# Substitutions in a minibinder against a cell wall-binding protein

The target is a cell wall-binding protein from Alphaproteobacteria.

Target sequence: MSLRDRYEAAVRGLTDRVAALRCAGLPPEAIARTVHAERRRLALLYKSLTPEPYRSRIAARTIRVYGNPQGPSIAFLRAQGKTWEAIIEGATRPGPPVGLDAEER

Starting binder sequence: SEEDEGIEVTEEELVEILFTALTWGYNPKDLPDREGNMELAREMAEEMMKDLKIAKRFVRLFMKALEQ

Folding the sequences together gives this model.
């Protein structure tokens, strides 16, 4: 099983989480905050496993771009104009493979 | 070990891991300065591939962590 496959499985688990929360009747804001926090935890795991000097470079970049060593916050995404639904979709979509020059897989 | 079962260490795999760490795996079009994040991810992946022992250890640790 590739790392891409494991990453996609972890992110798809968040899709199931969203479905459960919708069935429970939570409003979009509450759902977005919940799954964003879970996605943030996954990204922090990636950073914590990354060896030096790369881990420090990622942390420094994250602060420069997002103002936050933990990555984009809800406030950051909302300031960019993201709706709650867009935040949910972004947090639960694995995105296309990002290989050199690849746009979609 | 370079011949680990079920683990393929390529620059492309490392770019995906490192870009995910930089962007939280959001669609690159949805975040500011996505080209800069991609450039950094490629640079780090290229550097890491110069030491395959480190690259394979990194991938192995990720595979184990994601199983939990």
């Amino acid at each position: 099983m590739s790392l891409r496959d494991r990453y996609e499985a972890a992110v798809r688990g968040l899709t199931d989480r969203v479905a459960a929360l919708r069935c429970a009747g939570l409003p979009p804001e509450a759902i977005a905050r919940t799954v964003h926090a879970e996605r943030r935890r996954l990204a922090l795991l990636y950073k914590s496993l990354t060896p030096e000097p790369y881990r420090s470079r990622i942390a420094a970049r994250t602060i420069r771009v997002y103002g936050n060593p933990q990555g984009p916050s809800i406030a950051f995404l909302r300031a960019q104009g993201k709706t709650w639904e867009a935040i949910i979709e972004g947090a639960t979509r694995p995105g296309p493979p990002v290989g050199l020059d690849a746009e979609e897989r | 070990s370079e011949e680990d079962e079920g683990i393929e260490v390529t620059e492309e795999e490392l770019v995906e891991i490192l870009f995910t760490a930089l962007t939280w795996g959001y669609n690159p079009k949805d975040l500011p300065d996505r080209e800069g994040n991609m450039e950094l991810a490629r640079e780090m992946a290229e550097e890491m591939m110069k030491d395959l022992k480190i690259a394979k250890r990194f991938v192995r640790l990720f595979m184990k962590a994601l199983e939990q």

All structures and changes in binding described here come from computation, not from measurement.

## Trp24Pro/Met44Leu

What happens when the binder takes Trp24Pro in its loop and Met44Leu in helix 3?

Result: Predicted affinity is about the same, so the starting design remains the current lead. Pro24 still touches target Ala43 and Gly71 but gives up tryptophan's broader packing and its hydrogen bonds to target Arg39 and Gln70. New hydrogen bonds from the loop to target Ala86 and Gly90 may compensate. Leu44 keeps methionine's partners.

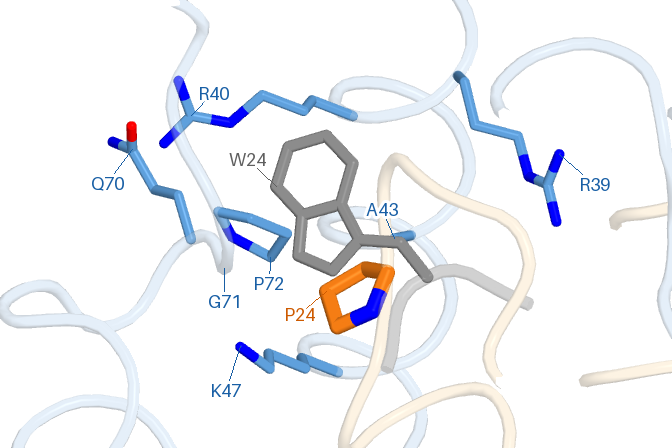
Trp24Pro, with the old side chain gray, the new one orange, and target residues including Arg39, Ala43 and Gly71 blue. Each close-up shows one of several predicted models, with close polar atoms joined by dashes; only those that persist from model to model count as bonds in the text.

## Gly25Ala/Leu31Phe

How does the binder fare with Gly25Ala/Leu31Phe, both in the loop?

Result: It ranks worse. In the current lead, the Gly25 backbone hydrogen-bonds to target Tyr7 and Arg39, and Leu31 rests against target Tyr66. The variant cannot be placed reliably, so its contacts are unknown. Glycine allows backbone shapes that alanine resists, but either substitution could be responsible.

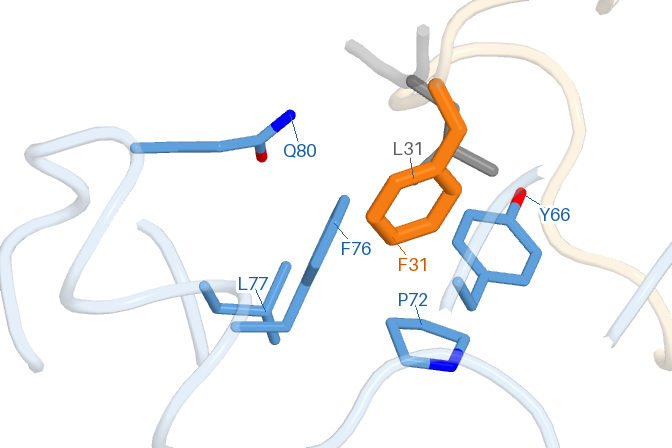
Leu31Phe with target Tyr66, Pro72 and Phe76.

## Trp24Val/Pro28Ile

What about the loop pair Trp24Val/Pro28Ile?

Result: This design is predicted to bind more weakly. Binder Trp24 spreads across target Arg39, Arg40, Ala43 and Gln70 through Pro72, whereas binder Pro28 only grazes target Pro96. No dependable arrangement emerges for the variant. Since an earlier design tolerates losing the tryptophan, altered loop shape is a plausible cause.

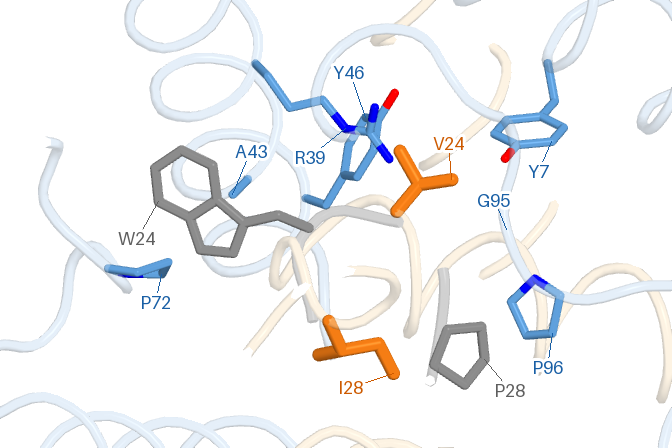
Trp24Val/Pro28Ile with target Arg39, Ala43, Pro72 and Pro96.

## Glu13Asp/Tyr26Met

Where does a design with Glu13Asp in helix 2 and Tyr26Met in the loop rank?

Result: About level with the current lead. Asp13 settles against target Leu3, which glutamate only brushes. Met26 trades tyrosine's hydrogen bond to target His36, and its packing with Leu77, Gly90 and Ala91, for contact with target Tyr66 and Pro72. The gains may offset the losses.

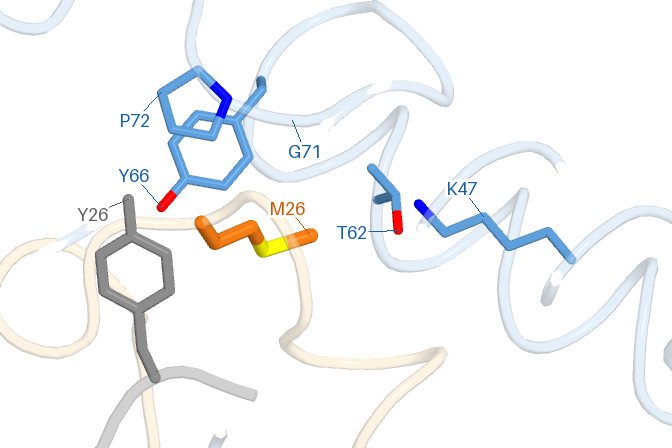
Tyr26Met, with the old binder overlaid on the new pose, beside target Tyr66, Gly71 and Pro72.

## Leu31Ile/Glu47Ile

What follows from Leu31Ile in the loop together with Glu47Ile in helix 3?

Result: Predicted affinity is lower. In the current lead, Leu31 meets target Tyr66, while Glu47 lies against target Tyr54 and forms a salt bridge with Arg57. Isoleucine cannot supply that charge, though the variant's placement is too uncertain to establish a cause. Both designs that replace Leu31 rank worse, each with a second substitution.

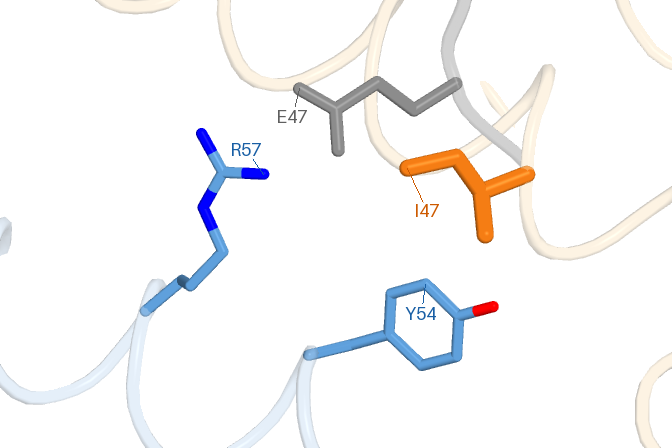
Glu47Ile with target Tyr54 and Arg57.

## Glu13Ile

Does Glu13Ile, on its own in helix 2, change the prediction?

Result: The ranking holds steady. Like glutamate, isoleucine only skims target Leu3, which suggests that this position is too peripheral for a hydrophobic side chain to bury much surface.

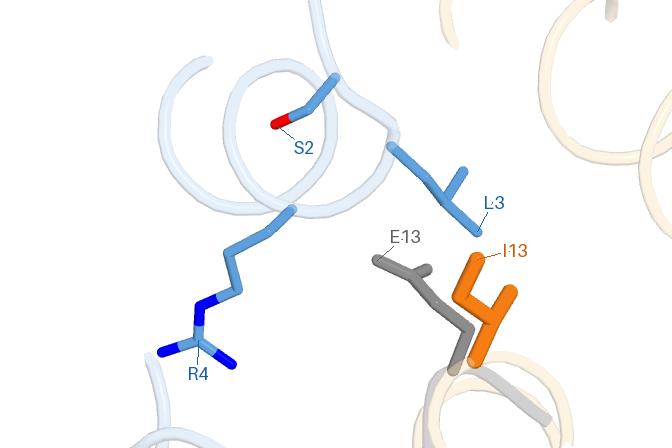
Glu13Ile with target Ser2, Leu3 and Arg4.

## Ala65Leu

What does Ala65Leu do in helix 4?

Result: Predicted affinity is essentially unchanged. Alanine touches target Leu45, and leucine also reaches target Tyr46 and Leu49. The chemistry suits this hydrophobic patch, and the contacts do not explain why the extra packing brings no gain.

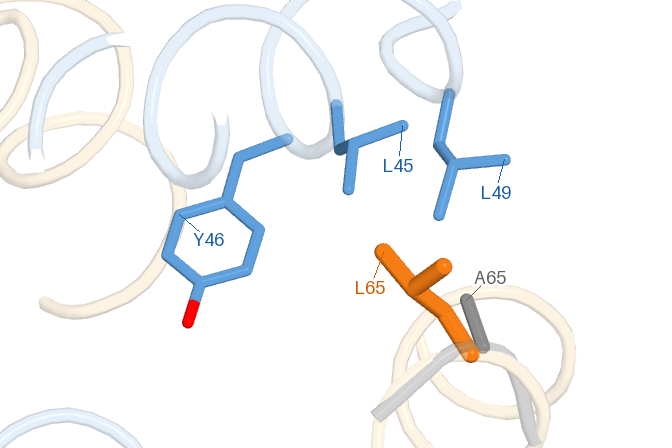
Ala65Leu with target Leu45, Tyr46 and Leu49.

## Glu13Lys/Arg42Lys

How do Glu13Lys in helix 2 and Arg42Lys in helix 3 affect the design?

Result: It ranks much as before. Lys13 loses the faint contact with target Leu3. Lys42 forms a salt bridge with target Glu104, where arginine has no lasting partner. Such bridges often add little when water competes for the charges.

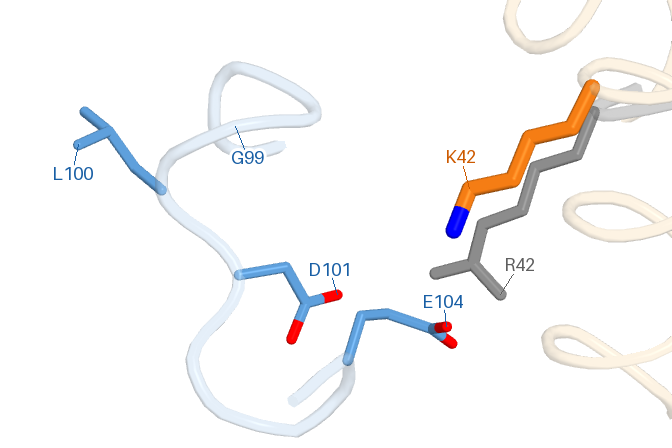
Arg42Lys with target Asp101 and Glu104.

## Gly6Met/Glu16Gln

And Gly6Met in helix 1, paired with Glu16Gln in helix 2?

Result: The design is predicted to bind about as tightly as the current lead. Binder position 6 makes no stable target contact with either residue. Position 16 moves from target Pro97 and Val98 to Arg4, apparently an even exchange.

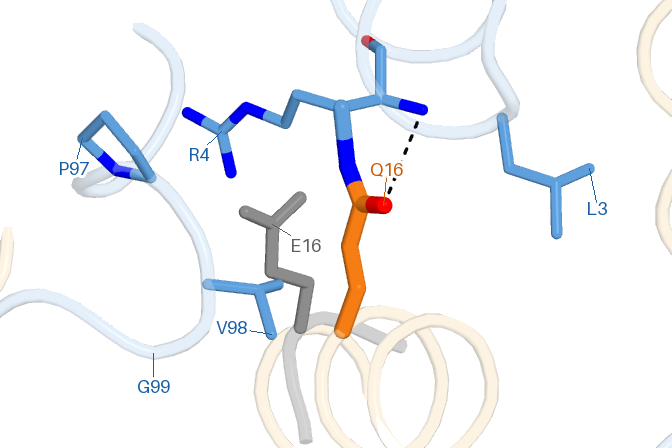
Glu16Gln with target Arg4, Pro97 and Val98.

## Trp24Phe/Glu67Trp

What is the effect of Trp24Phe in the loop with Glu67Trp in helix 4?

Result: There is no clear shift in predicted affinity. Phe24 preserves most of tryptophan's packing but lacks the ring NH that bonds to the backbone of target Gln70. Trp67 lies against target Arg6 in place of a salt bridge, and an aromatic face beside arginine may be a fair substitute.

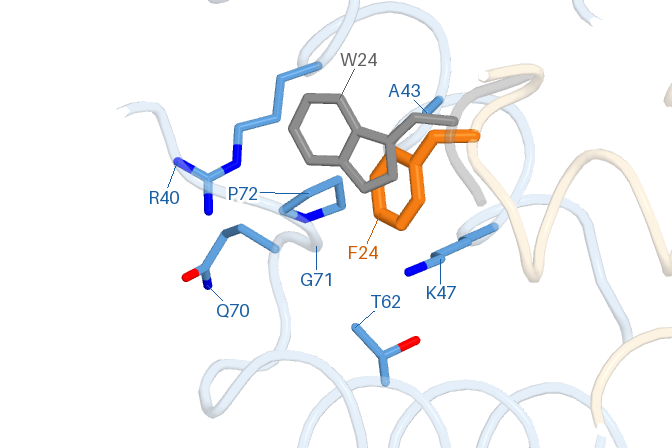
Trp24Phe with target Arg40, Ala43, Gln70 and Pro72.

## Leu22Met

How does Leu22Met in helix 2 compare?

Result: It ranks about the same, leaving the starting design as the current lead. Methionine retains contact with target Ile58 but loses leucine's contact with Arg61 and the backbone hydrogen bond to target Tyr66. Why these losses cost so little is unclear.

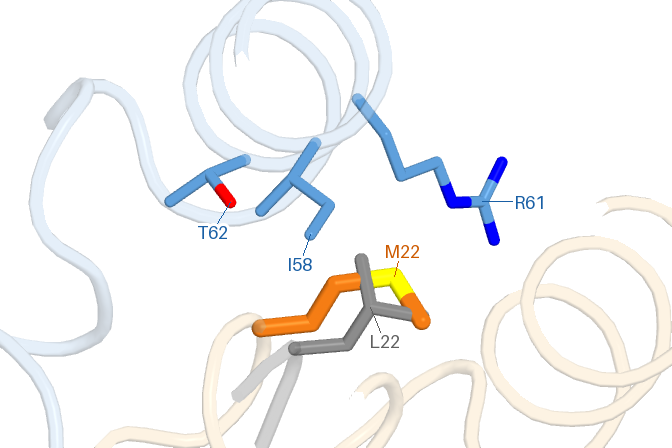
Leu22Met with target Ile58, Arg61 and Thr62.

## Leu18Phe/Phe62Leu

What happens with Leu18Phe in helix 2 and Phe62Leu in helix 4?

Result: Predicted affinity is far higher, and this design becomes the current lead. Leu18 scarcely reaches target Thr50 and Ile58, whereas the larger Phe18 sits against target Tyr54 and Ile58. Leu62 keeps phenylalanine's contacts with target Tyr46 and Leu49 and adds Leu3.

Moving bulk from one helix to the other may fit the binder's hydrophobic face more closely to the target. Neither substitution is tested alone, so the credit belongs to the pair, and both are carried forward.

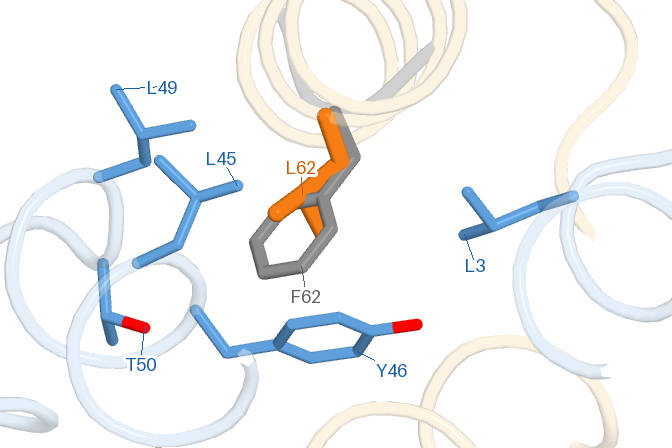
Phe62Leu with target Leu3, Tyr46 and Leu49.

## Glu13Asp/Pro32Gly

On this background, what do Glu13Asp in helix 2 and Pro32Gly in the loop do?

Result: The ranking hardly moves. Asp13 has no persistent target partner. Gly32 gives up proline's packing against target Tyr66 and Phe76 and only grazes Val65 and Gln80, so that packing appears dispensable here.

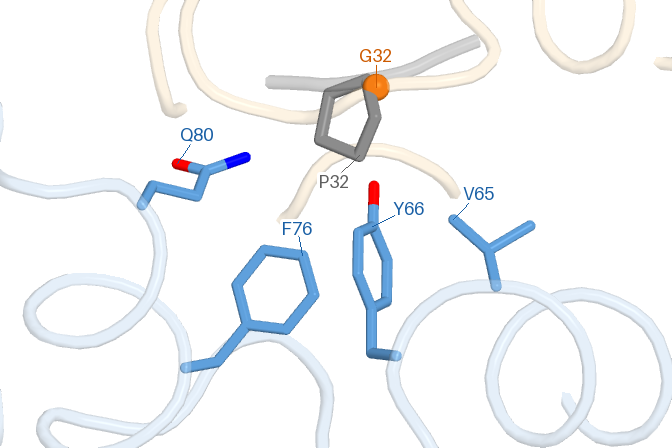
Pro32Gly with target Val65, Tyr66, Phe76 and Gln80.

## Trp24Gln/Glu67Asp

How does the binder respond to Trp24Gln in the loop and Glu67Asp in helix 4?

Result: It is predicted to bind more tightly, and both substitutions join the current lead. Trp24 offers mostly packing, plus a hydrogen bond to the backbone of target Gln70. Gln24 still nestles against target Arg40, Ala43 and Pro72, while hydrogen-bonding to His36, Arg40 and the Pro72 backbone. Its own backbone bonds to target Tyr7 and Arg39.

An amide both donates and accepts hydrogen bonds, which may suit this partly polar site. However, Asp67 also adds close contact with target Arg6 while keeping the salt bridge, so either substitution could contribute.

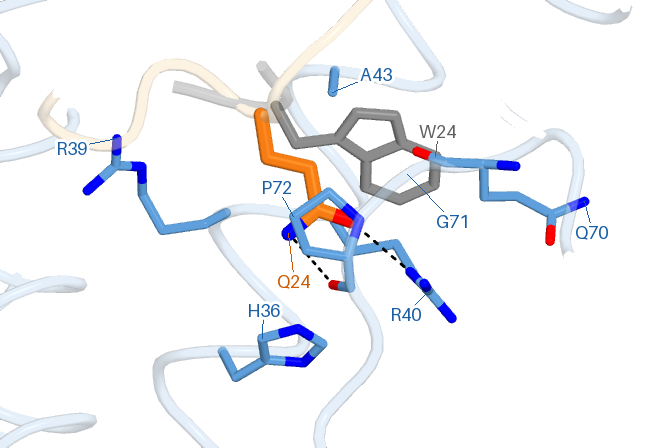
Trp24Gln with target His36, Arg39, Arg40 and Pro72.

## Glu16Asn

What does Glu16Asn in helix 2 change?

Result: Predicted affinity stays about level. Asparagine keeps glutamate's contact with target Val98, bonds to its backbone and reaches Pro97. Meanwhile binder Val15 loses touch with target Val98, perhaps cancelling the benefit.

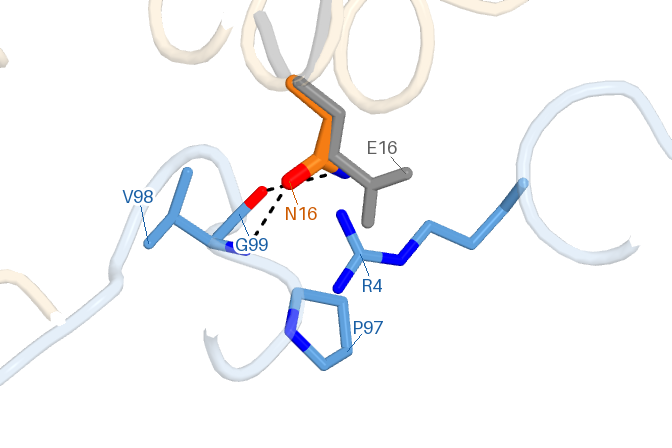
Glu16Asn with target Arg4, Pro97 and Val98.

## Tyr26Phe/Leu66Glu

Where do Tyr26Phe in the loop and Leu66Glu in helix 4 leave the design?

Result: It ranks far worse. Phe26 retains most of tyrosine's neighbours, including target His36, Pro72 and Gly90. Glu66 exchanges leucine's packing against target Leu3, Arg6, Tyr7 and Tyr46 for a hydrogen bond to Tyr46. Placing a charge in that largely hydrophobic site is the likelier cause, although it is not isolated, and binder Gln24 also loses its hydrogen bond to target Arg40.

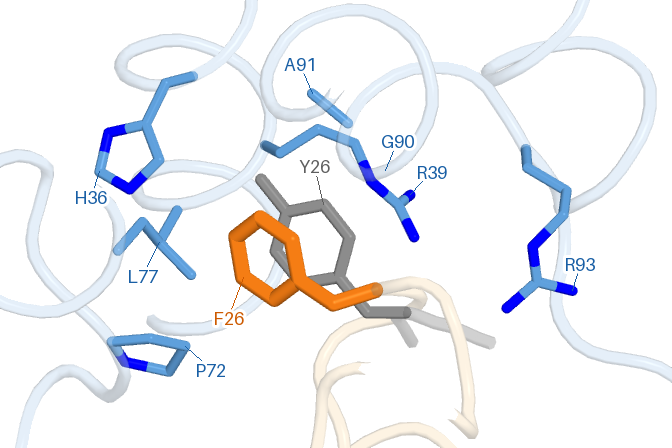
Tyr26Phe with target His36, Pro72, Leu77 and Gly90.

## Glu16Trp/Ile17Phe

What comes of Glu16Trp/Ile17Phe, side by side in helix 2?

Result: The design is predicted to bind far more weakly. Trp16 leaves target Val98 for Arg4, Tyr7 and Pro96, while Phe17 keeps isoleucine's partners, target Leu3 and Tyr46. Binder Val15 and Met38 also lose target Val98. The bulky rings may disturb how the helix sits, though the contacts alone do not explain so large a drop.

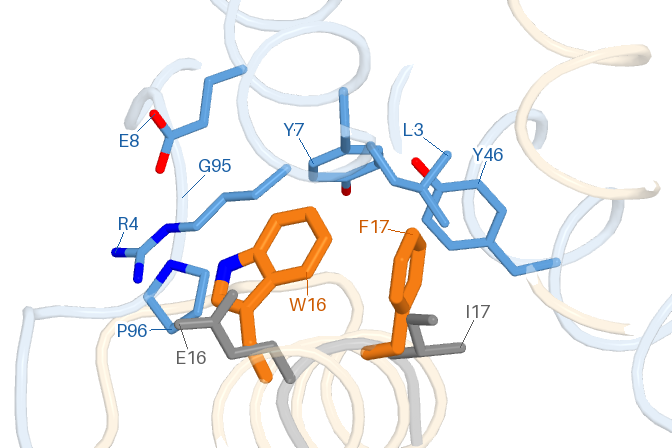
Glu16Trp/Ile17Phe with target Leu3, Arg4, Tyr7, Tyr46 and Pro96.

## Phe19Met

How does Phe19Met in helix 2 fare?

Result: It ranks better and becomes the current lead. Phe19 touches target Val98 in the starting design but has no stable contact in the preceding lead. Met19 reaches that valine, perhaps because its flexible chain adapts more readily than a ring. Elsewhere, binder Leu22 regains its backbone hydrogen bond to target Tyr66, while binder Gln24 loses its backbone bond to target Arg39.

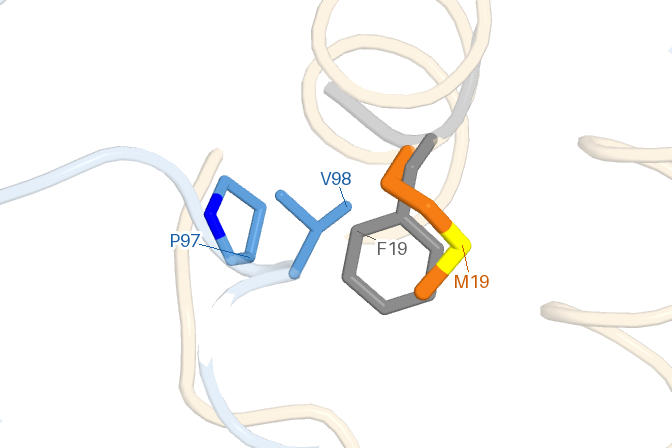
Phe19Met with target Pro97 and Val98.

## Leu18Phe/Phe19Met/Trp24Gln/Phe62Leu/Glu67Asp

The best design overall carries these five substitutions. It ranks far better than the start, and its interface is predicted with confidence.

Final binder sequence: SEEDEGIEVTEEELVEIFMTALTQGYNPKDLPDREGNMELAREMAEEMMKDLKIAKRFVRLLMKALDQ

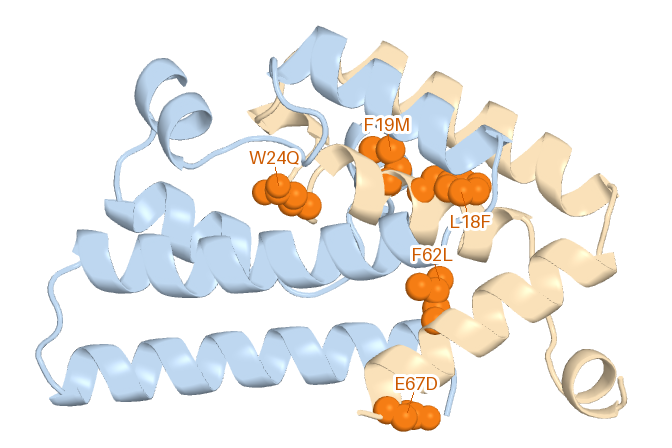
The final complex, with the target pale blue, the binder pale orange and the side chains that differ from the start as orange spheres.

## What does this target want from a binder?

The predictions favor a closely fitted hydrophobic face. Binder Ile17, Leu62 and Leu66 gather around target Tyr46, binder Phe18 and Met44 cover target Tyr54 and Ile58, and a flexible binder Met19 meets target Val98. Where the bulk sits seems to matter more than its amount: Leu18Phe/Phe62Leu gives the largest predicted gain, while Ala65Leu makes no clear difference.

In the binder's loop, the favored design has a hydrogen-bonding Gln24 beside target His36 and Arg40, a residue that arrives together with Asp67. Its acidic Asp33, Glu47 and Asp67 pair with target Arg61, Arg57 and Arg6 respectively, although the charge at position 67 appears replaceable. Binder position 13 tolerates varied chemistry.

The predictions argue most strongly against a charge at binder position 66 and against large aromatics at both 16 and 17. They also suggest caution in replacing binder Gly25, Pro28, Leu31 or Glu47. Each of these warnings rests on paired substitutions, so the share of any one residue remains an inference.